# Changing a minibinder against a cytochrome c oxidase subunit

The target was a cytochrome c oxidase subunit from Mesangiospermae, or possibly one domain of it.

Target sequence: MAEIEIKTAPADFRFPTANQTRHCFTRYIEYHKCTAAKGEGSGDCQKFAQYYRSLCPGEWIERWNEQRENGNFPGPL

Starting binder sequence: SSLELARDLLMIYRAFVIVIAEEYGYEVDENNITNEEIVELMEEIIDQLPEDSEDYEFFKEVRDSLQDLIEKLN

Computed backbone of the complex, before any changes:
């Protein structure tokens, strides 16, 4: 079972704003929908990549890319 | 290829929820957490938000999309 530990309060780190987080995630999703339709080498999709790279923390992008590349679902689908 | 897209999106949604959870102070074992546990985690985070916040509505959209993807791949 996954280890989930709850703190007494949410972290008070400087999290990206709600609008920035929404745009970051939306552009990341749009990029991957675009490459699924047109191929990963398509230049038509690069604008979405430029957007999410400017909006998303780099650590999030690295982590998201690793999760996608692993392709593992440790539980049932 | 429709199923391939759905799998790719599910991985993205899972990864997003994990990032959000860690910002809220949760400790997540990303290699072992199940899809059901991810959904429950998102619901716990949503329950901590003011219902009038932008994050509340956005996270509910994420939770609903995640659930739809899980059902599509079932």
């Amino acid at each position: 079972m996954a280890e989930i530990e709850i703190k007494t309060a949410p972290a008070d780190f400087r999290f990206p704003t709600a609008n920035q987080t929404r745009h970051c995630f939306t552009r990341y999703i749009e990029y991957h929908k675009c490459t699924a339709a047109k191929g990963e080498g398509s230049g038509d999709c690069q604008k979405f990549a430029q957007y999410y790279r400017s909006l998303c923390p780099g650590e999030w992008i690295e982590r998201w890319n690793e999760q996608r590349e692993n392709g593992n679902f440790p539980g049932p689908l | 290829s429709s199923l391939e897209l759905a799998r790719d999106l599910l991985m993205i949604y899972r990864a997003f929820v994990i990032v959000i959870a860690e910002e809220y102070g949760y400790e997540v074992d990303e290699n072992n957490i199940t899809n059901e546990e991810i959904v429950e985690l998102m619901e716990e985070i949503i329950d901590q938000l003011p219902e009038d916040s932008e994050d509340y509505e956005f996270f509910k959209e994420v939770r609903d999309s995640l659930q739809d993807l899980i059902e599509k791949l079932n």

All structures and binding outcomes here were predicted by computation, and none was measured in an experiment.

## Trial 1: E27Q

The E27Q variant, built from the starting design, was predicted to bind neither more strongly nor more weakly. Neither glutamate nor glutamine at this loop position made lasting contact with the target, so the charge probably mattered little. The starting design remained the template, the best design so far and the basis for the next change.

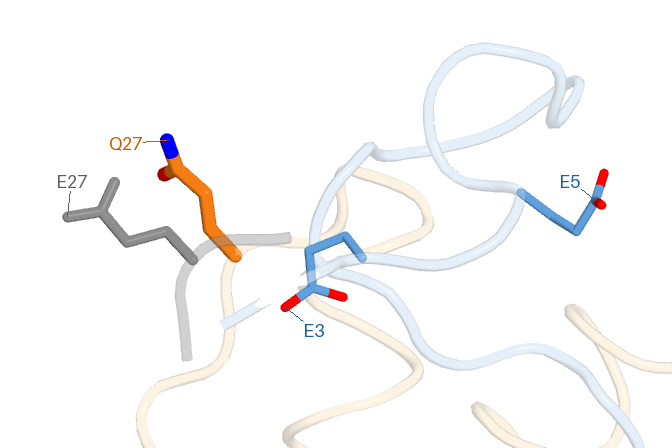
E27Q near target E3 and E5, with the old side chain gray, the new one orange and target residues blue. Throughout, dashed lines are the polar contacts of just the one model drawn; only those that persist from model to model count as bonds in the text.

## Trial 2: M11A and N74Q

The computed verdict on M11A with N74Q was favorable, and the variant became the template. In helix 1, M11 had lain against target Q67, R68, G71 and F73, of which the smaller alanine kept R68 and F73. At the binder's C-terminus, the longer glutamine settled against target L77, which asparagine had only grazed. Either reduced crowding or added reach could have helped.

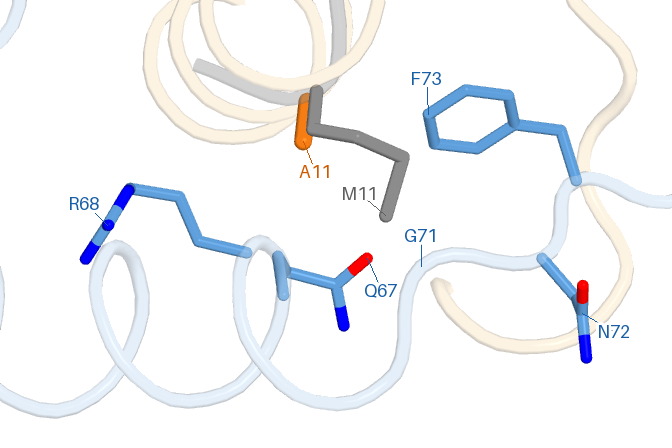
M11A beside target Q67, R68, G71, N72 and F73.

## Trial 3: L10K

Swapping in L10K left a far weaker predicted binder, and the change was dropped. L10 in helix 1 had rested on target F73, whereas the lysine variant could not be placed reliably. A charged, flexible side chain was probably a poor substitute for leucine in this nonpolar contact.

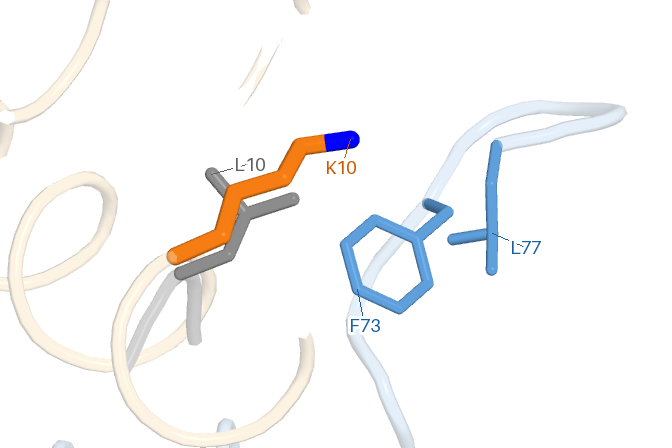
L10K with target F73 and L77.

## Trial 4: D55E

With D55E in place, the design was predicted to outbind the template and replaced it. Aspartate in helix 3 had scarcely reached target A18, but glutamate packed against it. The extra methylene likely supplied useful reach while preserving the charge, although binder V19 lost its contact with target R63.

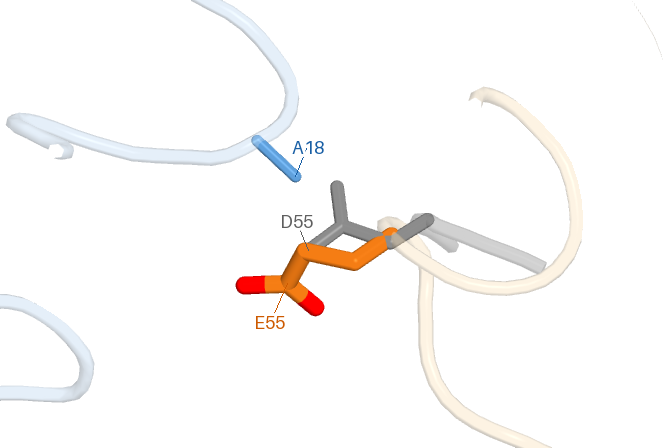
D55E next to target A18.

## Trial 5: Y13I and F59P

With Y13I and F59P installed, the binder was modelled as far inferior, and neither was kept. Y13 in helix 1 had covered target F25 and I29, while F59 in helix 3 had brushed target F15. The variant had no dependable binding pose. Losing the tyrosine ring could have cost packing, and proline, which lacks a backbone amide hydrogen, could have disrupted helix 3.

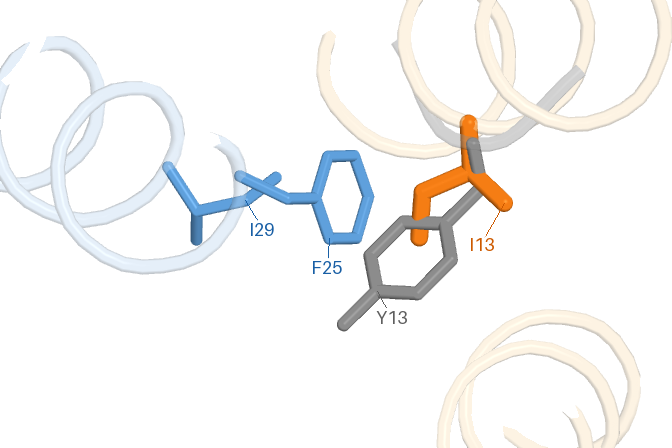
Y13I overlaid on the template's pose, with target F25 and I29.

## Trial 6: A15S, E55D and E61M

The computed affinity of the A15S, E55D and E61M variant fell far below that of the template, which stayed. Serine in helix 1 kept alanine's contacts with target W64 and Q67. In helix 3, E55D withdrew from target A18, undoing the gain of trial 4, and E61M removed a salt bridge to target R22. Both losses plausibly contributed, though a cost from the more polar serine could not be excluded.

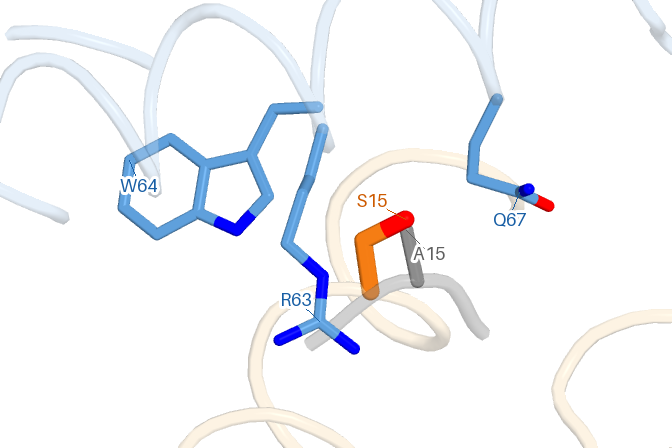
A15S among target R63, W64 and Q67.

## Trial 7: D8T, Q48R and Q67I

The variant built with D8T, Q48R and Q67I was the stronger predicted binder and became the template. Threonine in helix 1 still leaned on target R68 but gave up aspartate's salt bridge to it. R48 in helix 2 just reached target A9, where glutamine had made no steady contact. Binder position 67 in helix 3 stayed off the interface.

Elsewhere, target W64 gained a backbone hydrogen bond from binder A15 and packing from binder V19. Helix 1 may have seated better, but no single change could be credited.

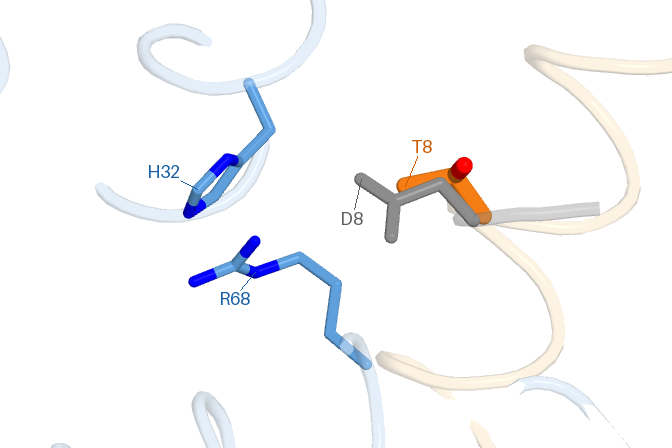
D8T with target H32 and R68.

## Trial 8: F58H

F58H was judged severely detrimental to predicted binding and was discarded. F58 in helix 3 had nestled against target T21, R22 and F25, and with histidine no convincing complex emerged. The smaller, more polar ring probably could not replace phenylalanine's hydrophobic packing.

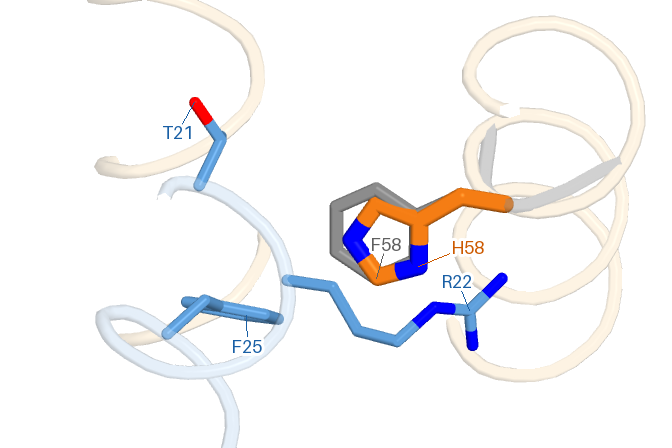
F58H overlaid on the template's pose, with target T21, R22 and F25.

## Trial 9: E23W and E30Y

Swapping in E23W and E30Y weakened predicted binding greatly, so the template stood. E23 in helix 1 had lain against target F15, and loop residue E30 had formed a salt bridge with target R63. The variant's placement was too uncertain to assign contacts. Tryptophan's bulk, the lost charge pair or both might have been responsible.

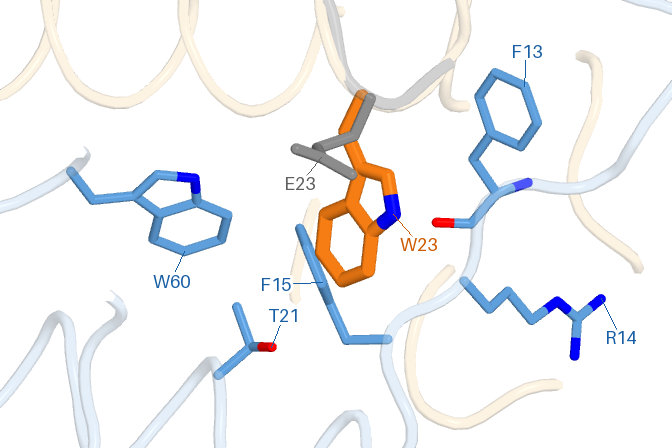
E23W overlaid on the template's pose, with target F13, R14, F15, T21 and W60.

## Trial 10: V19E

With V19E in place, the binder was predicted to underperform the template badly and was set aside. V19 in helix 1 had fitted against target W60, R63 and W64, while the variant found no reliable pose. Burying a carboxylate beside two tryptophans probably cost more than pairing with the nearby arginine could repay.

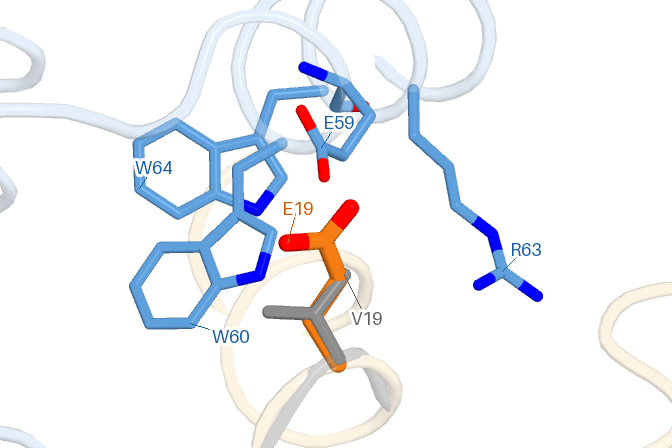
V19E overlaid on the template's pose, with target E59, W60, R63 and W64.

## Trial 11: A11M and E27D

With A11M and E27D installed, the binder was modelled as roughly equivalent, and the template was retained. Methionine extended alanine's contact with target F73 to G71 and N72. By now, binder E27 had acquired packing and a salt bridge with target K7, plus a backbone hydrogen bond to the like-charged target E5. Aspartate held none of these.

Binder N35 also gained contact with target F73, while binder L5 lost target K33. The gains and losses may have cancelled, or each may have mattered little.

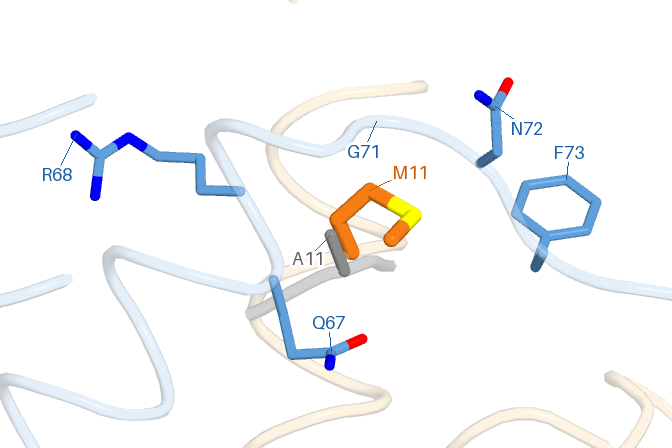
A11M beside target Q67, R68, G71, N72 and F73.

## Trial 12: F58W

The F58W variant's computed affinity declined sharply, and it was not kept. Phenylalanine's packing against target T21, R22 and F25 again gave way to an uncertain pose. Since both the smaller histidine and the larger tryptophan fared badly, the site seemed to favor phenylalanine's particular shape and wholly nonpolar ring.

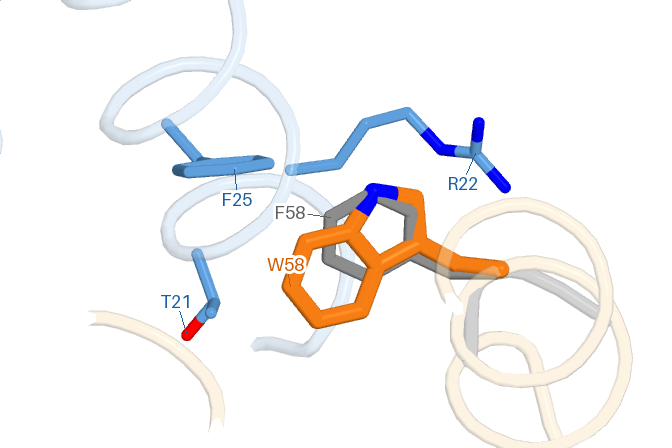
F58W overlaid on the template's pose, with target T21, R22 and F25.

## Trial 13: P50L

Built from the template, the P50L variant was predicted to bind about equally well and did not replace it. Neither residue at this loop position engaged the target steadily. Binder L5 lost target K33 and binder A15 lost its backbone hydrogen bond to target W64, suggesting that neither contact was decisive.

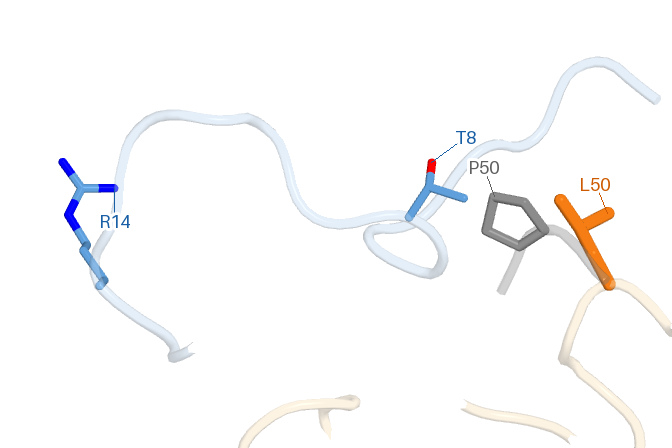
P50L with target T8 and R14.

## Trial 14: Y13L and E54M

The computed verdict on Y13L with E54M was strongly unfavorable, and both were dropped. Y13 had packed against target F25 and I29, whereas E54 in helix 3 had only skimmed target A18 and N19. No trustworthy pose remained. As in trial 5, an aliphatic replacement for Y13 accompanied a large loss, suggesting that the ring mattered, although neither trial isolated it.

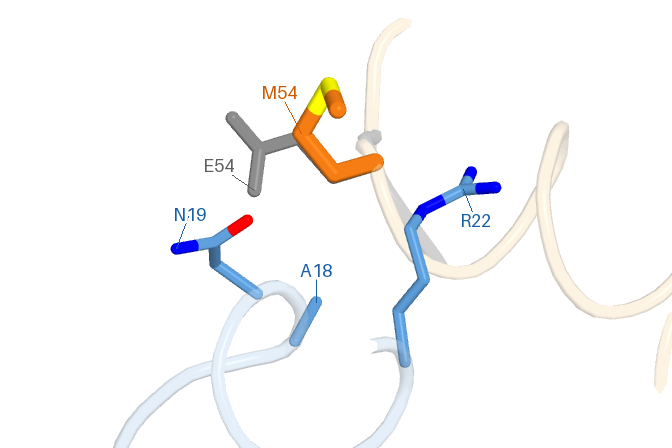
E54M overlaid on the template's pose, with target A18, N19 and R22.

## Trial 15: E23M, N35Y and E37H

Swapping in E23M, N35Y and E37H gave a much weaker predicted binder, leaving the template unchanged. Methionine kept glutamate's contact with target F15 and added F13 and W60. In helix 2, N35Y lost light contacts with target F73, P74, P76 and L77, and E37H lost one with target A2.

The binder shifted, taking its L10 and A11 off target F73 and breaking its A15 hydrogen bond to target W64. Extra packing at one spot apparently could not offset the wider disturbance.

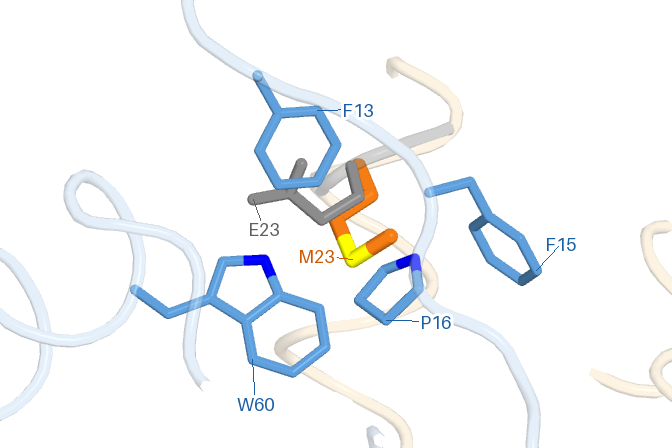
E23M with target F13, F15, P16 and W60, with the template overlaid on the variant's pose.

## Trial 16: V28I, N31M and E55Q

With V28I, N31M and E55Q in place, predicted binding fell far short of the template's, and none was retained. Of the loop residues, V28 had made no lasting target contact and N31 had grazed target P74. E55 had packed against target A18. The variant could not be positioned with confidence, and these modest contacts did not explain so large a loss.

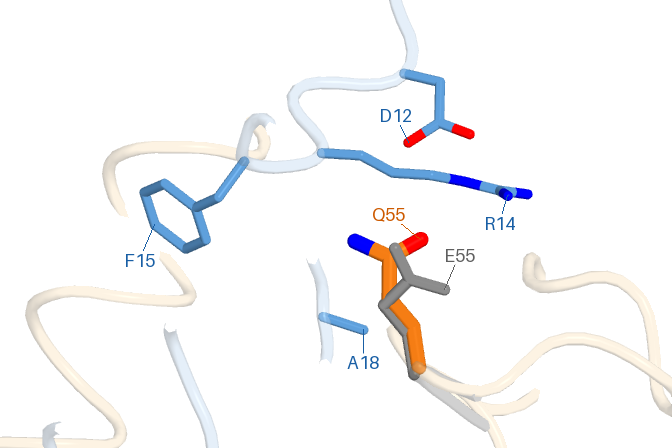
E55Q overlaid on the template's pose, with target D12, R14, F15 and A18.

## Trial 17: I18S and N35R

With I18S and N35R installed, the binder was modelled as inferior and was passed over. Position 18 in helix 1 brushed target R63 both before and after, while R35 packed against target F73 and L77, which asparagine had only skimmed.

The pose moved: binder L5 traded target K33 for A36, and binder R14 gained a hydrogen bond to target Q67. Binder A11 left target F73, and binder A15 lost its hydrogen bond to target W64. Arginine may have displaced helix 1, or serine may have destabilized it.

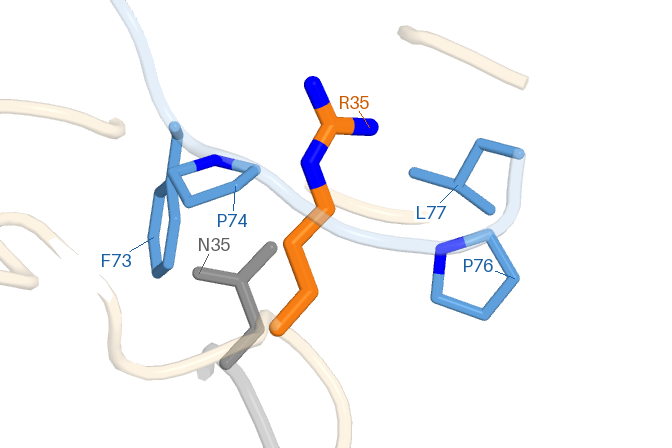
N35R beside target F73, P74, P76 and L77.

## Trial 18: R14N, I33V and E40W

The computed affinity of the R14N, I33V and E40W variant dropped steeply, and the template stayed. R14 in helix 1 had rested on target F73 and loop residue I33 on target I4, while E40 in helix 2 had no steady target partner. The variant gave no credible pose. Shortening two contacting side chains was a plausible cause, though the tryptophan could also have contributed.

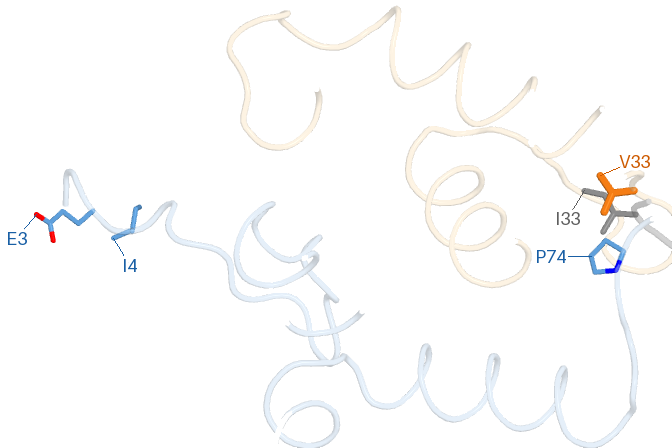
I33V with target E3, I4 and P74.

## What this target wants from a binder

The best design came from trial 7. It carried D8T, M11A, Q48R, D55E, Q67I and N74Q, and was predicted to bind far better than the starting design, with a confidently modelled interface.

Final binder sequence: SSLELARTLLAIYRAFVIVIAEEYGYEVDENNITNEEIVELMEEIIDRLPEDSEEYEFFKEVRDSLIDLIEKLQ

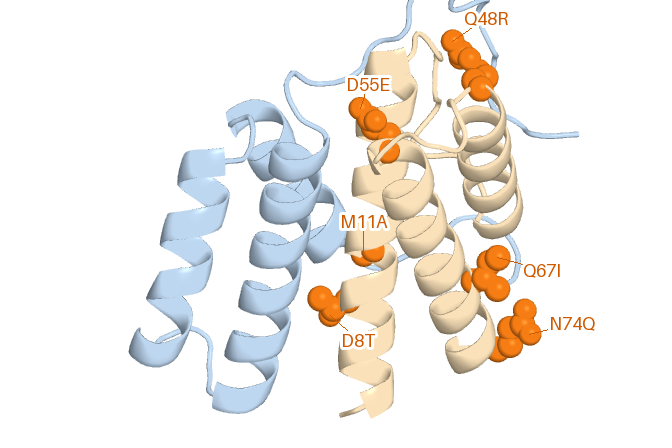
The whole final complex, with the target pale blue, the binder pale orange and side chains that differ from the start as orange spheres.

The predictions favored a largely hydrophobic face on helix 1. Binder L9, I12, Y13 and F16 covered the surface around target F25 and I29, while binder A15, V19 and I20 met the patch at target W60 and W64. Binder L10, A11 and R14 gathered around target F73. Single changes argued most clearly for nonpolar side chains at binder positions 10 and 19 and, in helix 3, for phenylalanine at 58 and glutamate over aspartate at 55. Support for tyrosine at 13, alanine at 11 and glutamine at 74 came only from combined changes.

Around this core, the favored design paired binder E22 and E30 with target R63, and binder E61 with target R22. Not every salt bridge seemed necessary, since variants lacking those at binder positions 8 or 27 held up.

The predictions weighed against charge at binder positions 10 and 19 and against histidine or tryptophan at 58. Less directly, they discouraged proline within helix 3 and bulky residues at position 35, and they did not reward extra local contacts that came with a shift of helix 1 across the target.